Sequence variation at a nanobody interface with the RelE toxin

The target was RelE from Bacillota, an mRNA-degrading endonuclease that forms the toxin of the RelBE toxin-antitoxin system. The site lay along an acidic loop following a helix, together with the neighbouring strands.

The target sequence was: MANIIISPATGKYIKKLKDKNLKELFKEAFDEIKADPTVGEEKHGDLEGILSYGFRYNRTEYRVAYTVEYVNDELVVVILAGTHENFYREVKKYWNK

The starting binder, a nanobody of 120 residues, was: QVQLQESGGGLVQPGGSLRLSCAASGFTSSDYGASWVRQAPGEGREWVSSINWSGTKTYYADSVKGRFTIARDNVKNTLYLLMDSLKSDDTAVYYCARKYSDDGTNRRSWGQGTQVTVSS

Folding the sequences together gives this model.
């Protein structure tokens, strides 16, 4: 299985959620990504290199932005962002430089 | 709908080689990768390998890295798994997985599987 790293911003976002079911759905999303790194939709353009895993909860679409890279022969998944709104804008906060 | 058919399995001796194929027909989303997973008797499914939609990036489970090679032919809509240096632990039914709908969910389709048996 891939090594997974969760960005500090994503960790804060999930910690602040009051809805325990929603927290659990994010954890399940991370598990799905860890089990198959290519499960998400590949993004293009300014977001080249980003994948997006989506799920719905209470009629709201949530998305997890992540990357997949080999680092010293180890497969690493980096969770960049979790969001329920403008995916492009939220991911651009972290996908620069 | 997407229909997936795996083939190329069989009985081989340890150290042998096999090439698995997965033909897909029907709609597939071009922005999603494709994967091989396997299931040994009495166990859950284990991810084996994935490849992105363009074929430029490949990923392998530690247990198969260096021995297996994933490839895809997007013109023929076919996924391949080239297996070398097979060992008894590789005995399983091998499935390919592809995204089967464009409705914004991450649901994937599986084929019927192809049996690989590595035995002396």
């Amino acid at each position: 299985m891939a090594n997974i790293i969760i960005s500090p911003a994503t960790g804060k976002y999930i910690k602040k959620l009051k809805d325990k079911n929603l927290k659990e759905l994010f954890k399940e999303a991370f598990d799905e990504i860890k089990a198959d790194p290519t499960v998400g939709e590949e993004k293009h353009g300014d977001l080249e290199g980003i994948l997006s895993y989506g799920f719905r909860y209470n009629r709201t679409e949530y998305r997890v932005a992540y990357t997949v890279e080999y680092v010293n022969d180890e497969l690493v998944v980096v969770i960049l962002a979790g969001t329920h709104e403008n995916f492009y804008r939220e991911v651009k906060k972290y996908w620069n430089k | 709908q997407v229909q997936l058919q795996e083939s190329g399995g069989g009985l081989v001796q340890p150290g042998g080689s096999l090439r698995l194929s997965c033909a897909a027909s029907g709609f597939t989303s071009s922005d999603y990768g494709a994967s091989w997973v396997r299931q040994a008797p009495g166990e859950g499914r284990e991810w084996v390998s994935s490849i992105n939609w363009s074929g430029t990036k490949t990923y392998y489970a530690d247990s198969v890295k260096g021995r297996f090679t994933i490839a895809r032919d997007n013109v023929k809509n076919t996924l391949y798994l080239l297996m070398d240096s097979l060992k008894s632990d590789d005995t399983a039914v091998y499935y390919c997985a592809r995204k089967y709908s464009d409705d914004g969910t991450n649901r994937r389709s599986w084929g019927q599987g192809t049996q690989v048996t590595v035995s002396s």

Residues were numbered sequentially along each chain, without an antibody numbering scheme. All structures were predicted, and every verdict on binding was computed from them rather than measured.

In the starting model, the binder's CDR1 and CDR2 loops lay against the target loop running from Asp36 to His44. Binder Trp47 and Tyr59 covered a patch that included target Pro37, Val68 and Leu75, while CDR3 reached the strand bearing target Tyr53 and Gly54. In each round a script mutated the running best, which was replaced only if the variant came out ahead.

The first round changed binder Asn106 to Pro. This CDR3 asparagine had rested against target Tyr53 and hydrogen bonded to the backbone of target Gly54. The variant came out far behind in the prediction and was dropped. It could not be placed reliably on the target. Proline lacks both a backbone NH and a polar side chain, which probably made it a poor partner for exposed strand backbone.

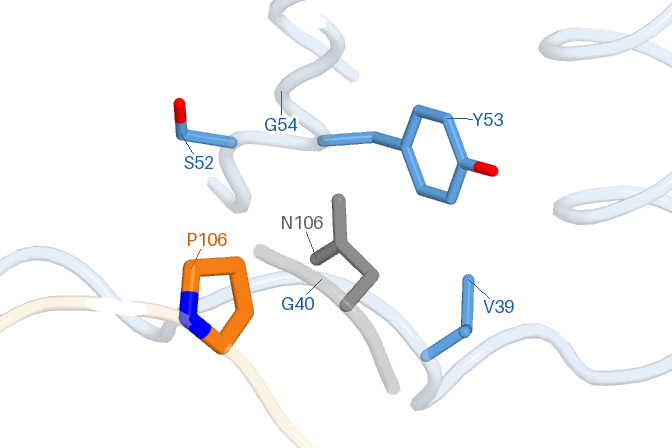
Binder Asn106 to Pro, laid onto the earlier pose, with the old side chain in gray, the new one in orange and target residues, including Tyr53 and Gly54, in blue. In every panel, a dashed line is a polar contact in that particular model; the description keeps to bonds found in a majority of the models.

The second round changed the same residue, Asn106, to Gly, removing the side chain that met target Tyr53 and Gly54. The modelled interaction got weaker, and asparagine stayed. Glycine only grazed target Val39 and Tyr53, and a salt bridge from binder Lys65 to target Asp73 disappeared. The position seemed to need some side chain to fill the space beside the strand.

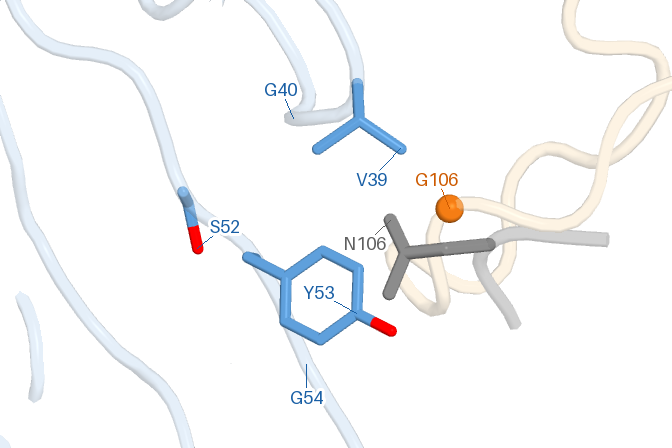
Binder Asn106 to Gly, with target Val39, Tyr53 and Gly54.

The third round combined binder Asp31 to Lys with Ser50 to Arg. Asp31, in CDR1, had sat against the like-charged target Glu41, paired backbones with Glu42 and hydrogen bonded to His44. Ser50, in CDR2, had hydrogen bonded to target Asp36 and Thr38. The modelled interface deteriorated sharply, and neither mutation was kept. No dependable complex emerged, suggesting that positive charge facing an acidic loop could not substitute for short, well-placed polar groups, although either mutation could have been responsible.

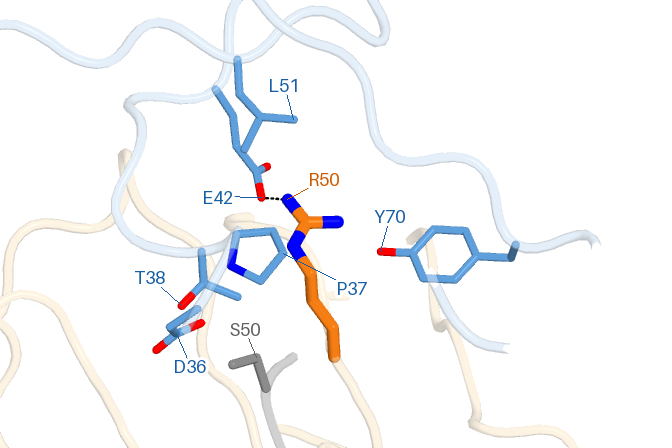
Binder Ser50 to Arg, with target Asp36, Pro37 and Thr38.

In the fourth round, binder Ala34 was mutated to Thr at a CDR1 position that only brushed target Thr38. The variant came out ahead in the prediction and became the running best. Threonine made the same marginal contact, so its own contacts did not explain the gain. An effect on the shape of the loop was possible.

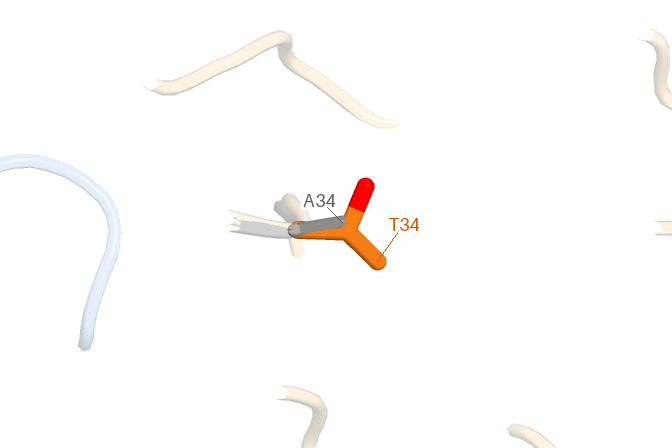
Binder Ala34 to Thr, with no target residue near enough to be drawn.

The fifth round changed binder Asn52 to Asp, in CDR2, where the amide had lain just within reach of target Glu42. The modelled interaction became much weaker, and the mutation was discarded. There was no trustworthy pose to inspect. Since the two residues are nearly identical in shape, repulsion between the new carboxylate and target Glu42 was the likeliest cause.

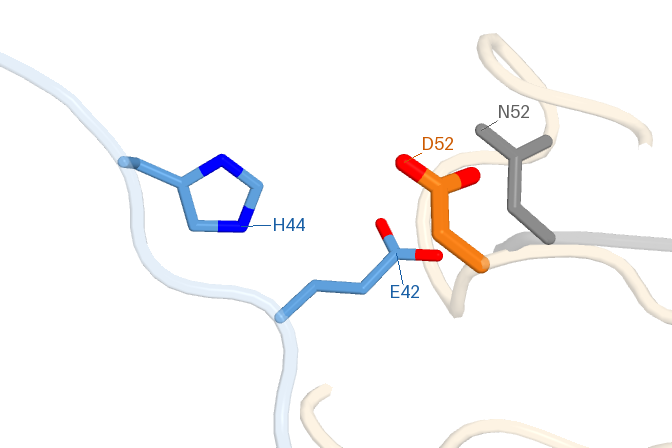
Binder Asn52 to Asp, with target Glu42 and His44.

The sixth round changed binder Asp31 to His, replacing the acid that touched target Glu41, Glu42 and His44. This variant fell far behind in the prediction and was set aside. Its position on the target was uncertain. Any relief from the like charge of Glu41 was apparently outweighed, perhaps because the ring could not reproduce the aspartate's hydrogen bond to target His44.

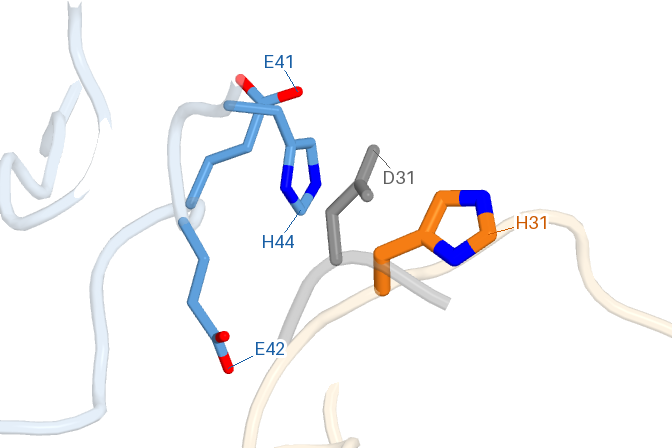
Binder Asp31 to His, laid onto the earlier pose, with target Glu41, Glu42 and His44.

The seventh round changed binder Asp31 to Arg, facing the same three target residues. The modelled interface deteriorated severely, so aspartate remained. Arginine might in principle have paired with target Glu41, but no convincing arrangement was found. Together with the histidine and lysine variants, this suggested that a short hydrogen bond acceptor beside target His44 mattered more than charge complementarity with Glu41.

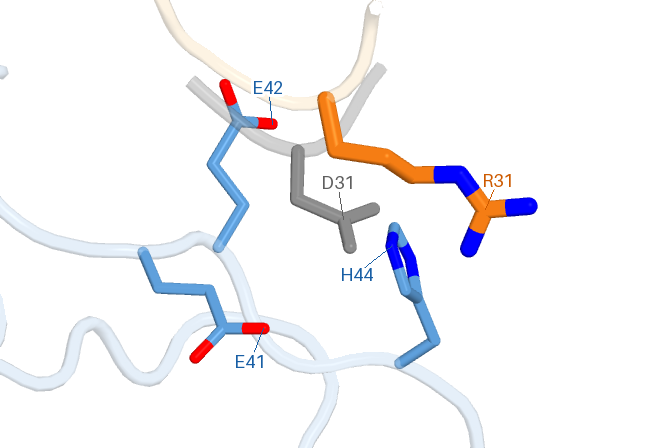
Binder Asp31 to Arg, superposed on the earlier pose, with target Glu41, Glu42 and His44.

The eighth round paired binder Tyr32 to Phe with Ser35 to Ala, both in CDR1. The tyrosine had lain over target Gly40 and Glu41, and the serine had hydrogen bonded to target Asp36 and Thr38. The pair came out far behind in the prediction and was not retained. The binder had no well-defined placement. Each mutation removed only a hydroxyl group; the serine's had the clearer role, but their effects could not be separated.

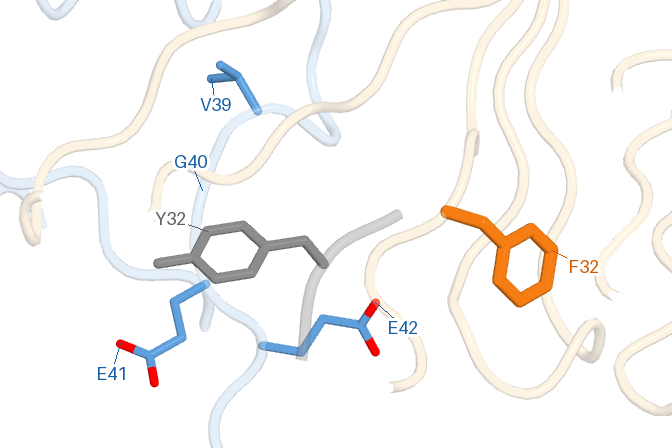
Binder Tyr32 to Phe, laid onto the earlier pose, with target Val39 through Glu42.

In the ninth round, binder Thr58 was changed to Ser, at a CDR2 position in glancing contact with target Tyr70. The modelled interaction was essentially unchanged, and the running best kept threonine. Serine touched Tyr70 just as lightly, so the methyl group probably contributed little to the interface.

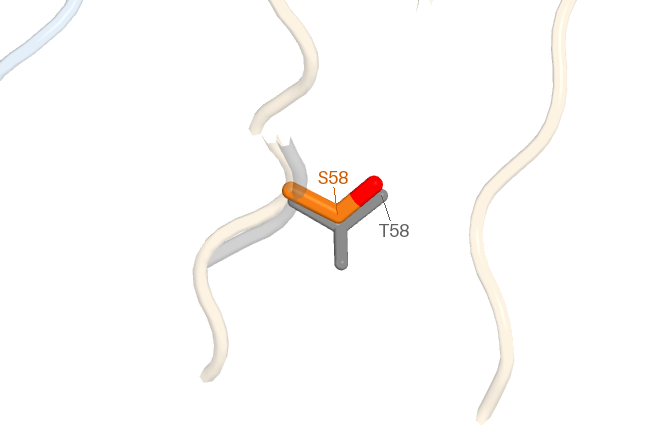
Binder Thr58 to Ser, with no target residue close enough to be shown.

The tenth round made two binder mutations, Tyr59 to Ser and Asn106 to Tyr. Tyr59, in CDR2, had covered target Thr38, Val68 and Leu75, while Asn106 in the running best hydrogen bonded to target Tyr53 and the Gly54 backbone. The modelled interaction got far weaker, and both were dropped. The prediction did not settle on a complex. Stripping a ring from a largely nonpolar patch, crowding one against the strand, or both could have accounted for this.

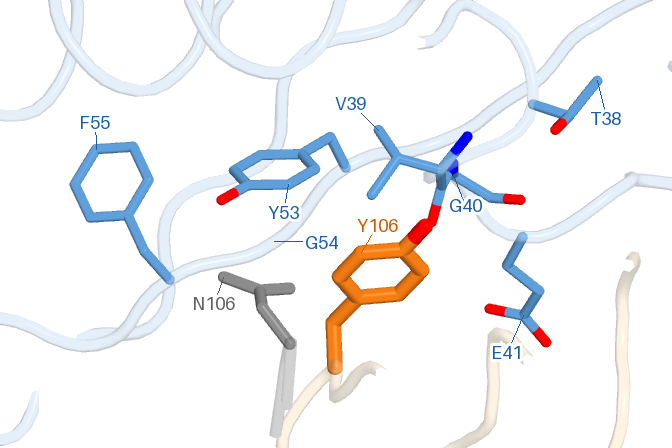
Binder Asn106 to Tyr, laid onto the earlier pose, with target Val39, Tyr53, Gly54 and Phe55.

The eleventh round repeated binder Asn106 to Pro, now alongside Thr34, replacing the amide that bonded to target Tyr53 and Gly54. The variant finished far behind in the prediction and was rejected. Once more it lacked a reliable pose, consistent with proline being unsuited to this position in either background.

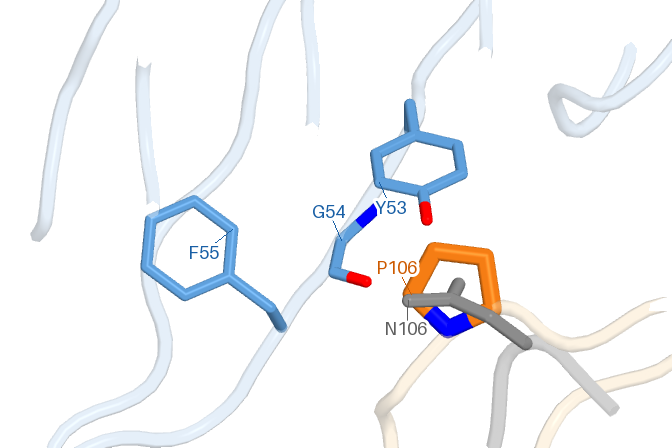
Binder Asn106 to Pro, superposed on the earlier pose, with target Tyr53, Gly54 and Phe55.

The twelfth round changed binder Trp53 to Tyr, at a CDR2 position whose backbone hydrogen bonded to target Glu42. The modelled interface improved, and the mutation joined Thr34 in the running best. Tyrosine kept that bond, and the differences lay elsewhere. The backbone of binder Gly33 gained a hydrogen bond to target Glu42, and binder Lys99 bonded to the backbone of target Thr38 and took over from binder Arg108 the salt bridge with target Asp36. Binder Asn106 lost its hydrogen bond to the target's own Tyr53. The smaller ring may have let the loops settle more favourably.

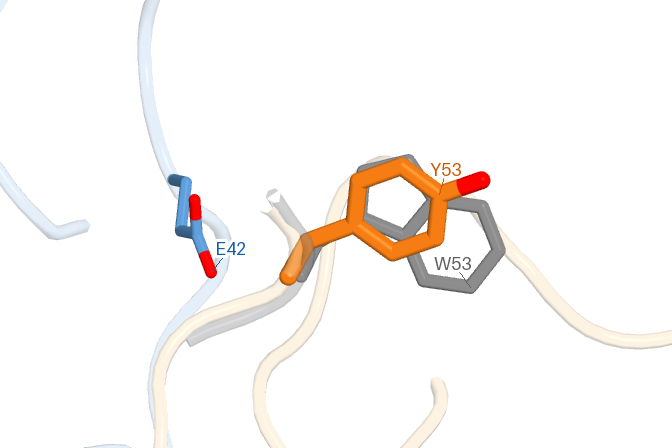
Binder Trp53 to Tyr, with target Glu42.

The thirteenth round changed binder Lys99 to Leu and Asp103 to Gln, both in CDR3. Lys99 had formed a salt bridge with target Asp36, hydrogen bonded to Thr38 and leaned on Val39, while Asp103 had formed a salt bridge with target Arg56. The modelled interaction weakened greatly, leaving the running best as it was. No credible pose was obtained. The loss of the charge pairs or an awkward fit of the branched leucine could each have contributed.

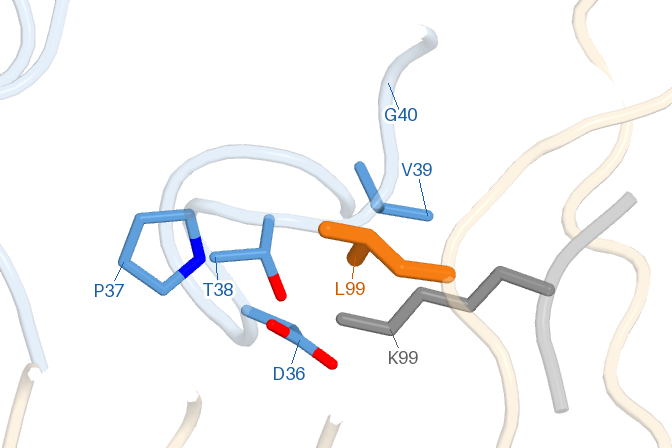
Binder Lys99 to Leu, laid onto the earlier pose, with target Asp36 through Gly40.

The fourteenth round changed binder Lys99 to Ala and Asn106 to Thr. The lysine had engaged target Asp36, Thr38 and Val39, and the asparagine had by now lain against target Tyr53 while bonding to the backbones of Val39 and Gly54. This variant came out ahead in the prediction, and both mutations were carried forward. Ala99 touched only target Val39. Thr106 kept the contact with target Tyr53 and held the Gly54 backbone through both its own backbone and its hydroxyl. Binder Arg108 regained its salt bridge with target Asp36 and binder Lys57 formed one with target Glu69, although binder Gly33 lost its bond to target Glu42. Arg108 plausibly compensated for the missing lysine while threonine suited the strand, but neither mutation could be credited alone.

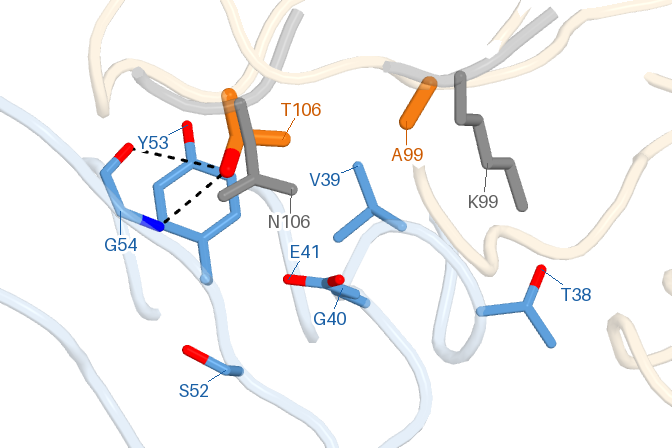
Binder Asn106 to Thr and Lys99 to Ala, with target Thr38, Val39, Tyr53 and Gly54.

In the fifteenth round, binder Gly104 was mutated to Thr. This CDR3 glycine had shared a backbone hydrogen bond with target Phe55. The modelled interface deteriorated markedly, and glycine was retained. Threonine lay against target Arg56 and Glu61, and the backbone bond was gone. Binder Asp103 gained a salt bridge with target Arg56, but binder Trp47 lost contact with target Ala35, and binder Lys57 with target Glu69. A side chain here probably forced the loop out of a shape that glycine allowed.

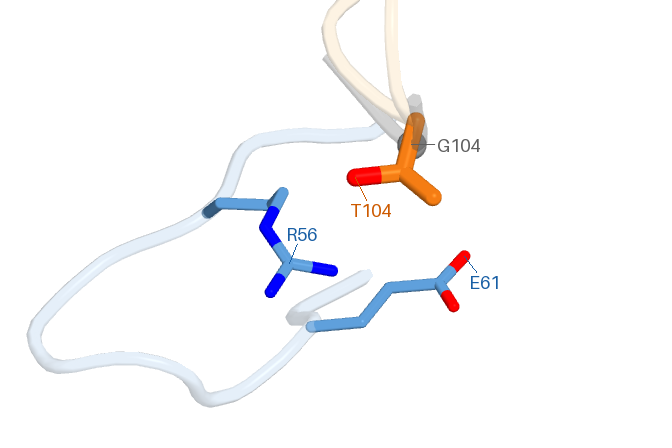
Binder Gly104 to Thr, with target Arg56 and Glu61.

The sixteenth round changed binder Tyr32 to Leu and Gly33 to Leu. The tyrosine had spanned target Val39, Gly40 and Glu41, whereas the glycine had scarcely reached target Thr38. The modelled interaction got weaker, and the pair was discarded. Neither leucine held a consistent contact with the target. Binder Asp31 also lost its backbone bond to target Glu42, and binder Lys57 its salt bridge. Loss of the flat ring, added bulk next to it, or both may have lifted CDR1 from the target loop.

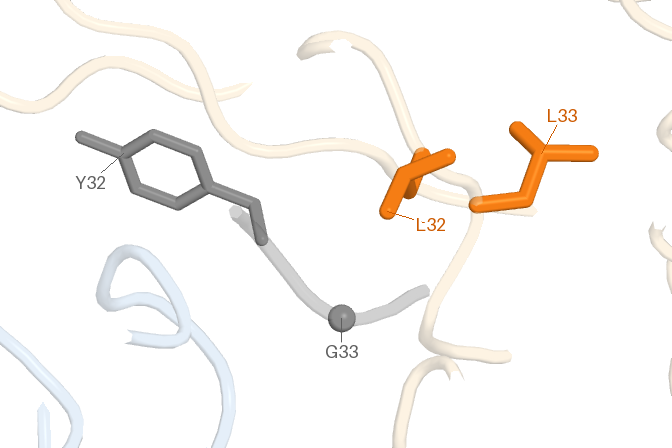
Binder Tyr32 to Leu and Gly33 to Leu, with the old binder laid onto the new pose and no target residue near enough to be drawn.

The seventeenth round combined binder Tyr32 to Met with Gly104 to Met, replacing the ring over target Val39 to Glu41 and the glycine paired with target Phe55. The result was far behind in the prediction and went no further. The binder could not be positioned with confidence. This agreed with earlier hints that these positions favoured tyrosine and glycine, without showing which mattered more.

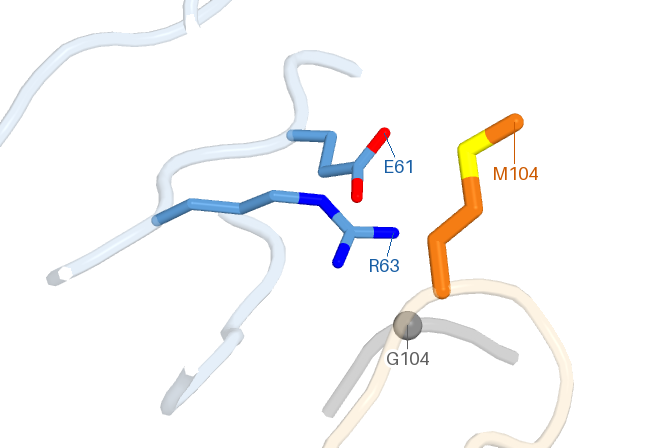
Binder Gly104 to Met, with target Glu61 and Arg63.

The eighteenth round changed binder Ser35 to Gly, removing the hydroxyl that bonded to target Asp36 and Thr38. The modelled interface deteriorated, so serine stayed. Glycine made no lasting contact with the target. Binder Asp31 gained packing against target Glu42 and His44, while binder Lys57 lost its salt bridge. As a single mutation, this gave more direct support to the idea that the serine's hydrogen bonds helped anchor the target loop.

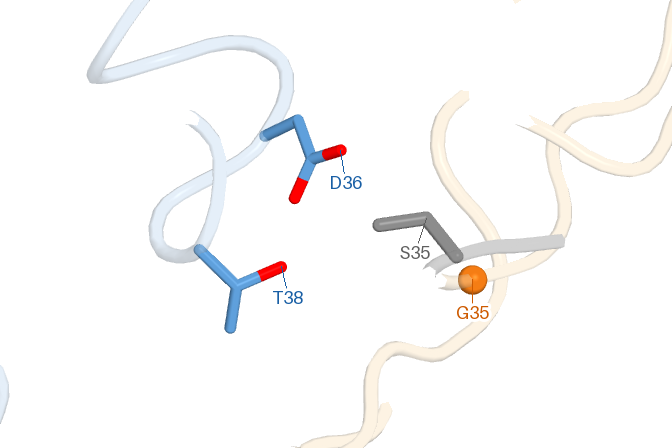
Binder Ser35 to Gly, with target Asp36 and Thr38.

The nineteenth round changed binder Asp103 to Gly and Thr105 to Val. In the running best, the aspartate only skimmed target Arg56, and the threonine lightly touched target Gly54, Phe55 and Arg56. The variant came out about level in the prediction and was not adopted. The Gly103 backbone hydrogen bonded to target Arg56, Val105 nestled against target Phe55 and Arg56, and binder Asp31 gained packing against target His44. These gains may have offset the loss of the bond from binder Gly104 to target Phe55 and of the Lys57 salt bridge, neither of which therefore appeared indispensable.

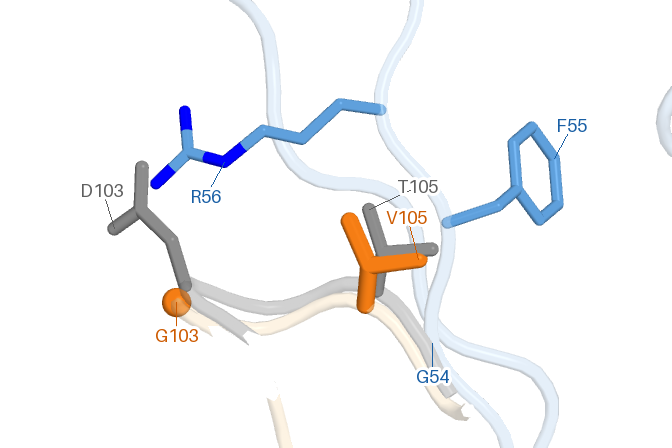
Binder Thr105 to Val and Asp103 to Gly, with target Gly54, Phe55 and Arg56.

The best design overall was the one from the fourteenth round, carrying Ala34 to Thr, Trp53 to Tyr, Lys99 to Ala and Asn106 to Thr. It came out far ahead of the starting binder in the prediction, and its interface was modelled with confidence.

Its sequence was: QVQLQESGGGLVQPGGSLRLSCAASGFTSSDYGTSWVRQAPGEGREWVSSINYSGTKTYYADSVKGRFTIARDNVKNTLYLLMDSLKSDDTAVYYCARAYSDDGTTRRSWGQGTQVTVSS

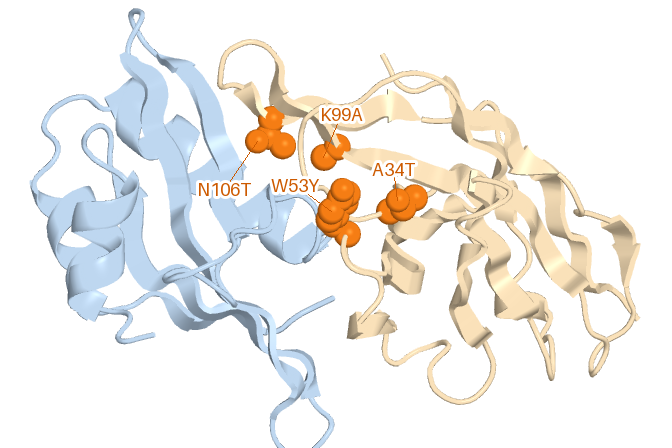
The whole final complex, with the target in pale blue, the binder in pale orange and the side chains that differ from the start as orange spheres.

Taken together, the predictions favoured a binder that met the acidic loop with precisely placed polar groups. Binder Ser35 and Ser50 supplied small hydroxyl side chains to target Asp36 and Thr38, and Arg108 supplied the counter-charge to Asp36. Binder position 31 preferred aspartate beside target His44, while the backbones of binder residues 31, 53 and 54 held target Glu42. Aromatic side chains surrounded this network, with binder Tyr32 over target Val39 to Glu41, and binder Trp47 and Tyr59 on the patch around target Pro37, Val68 and Leu75, although none of the three was mutated alone. Threonine was favoured over alanine at binder position 34 and tyrosine over tryptophan at 53, for reasons their direct contacts did not reveal.

In CDR3, the predictions favoured glycine at 104 and a compact polar side chain at 106 that could bond to the backbone of target Gly54, with the best combination being Thr106 and Ala99. They disfavoured proline or glycine at binder position 106, added bulk at 104, loss of the hydroxyl at 35 and a new acid at 52. Despite the acidity of the site, they also disfavoured the larger, basic side chains tried at binder position 31.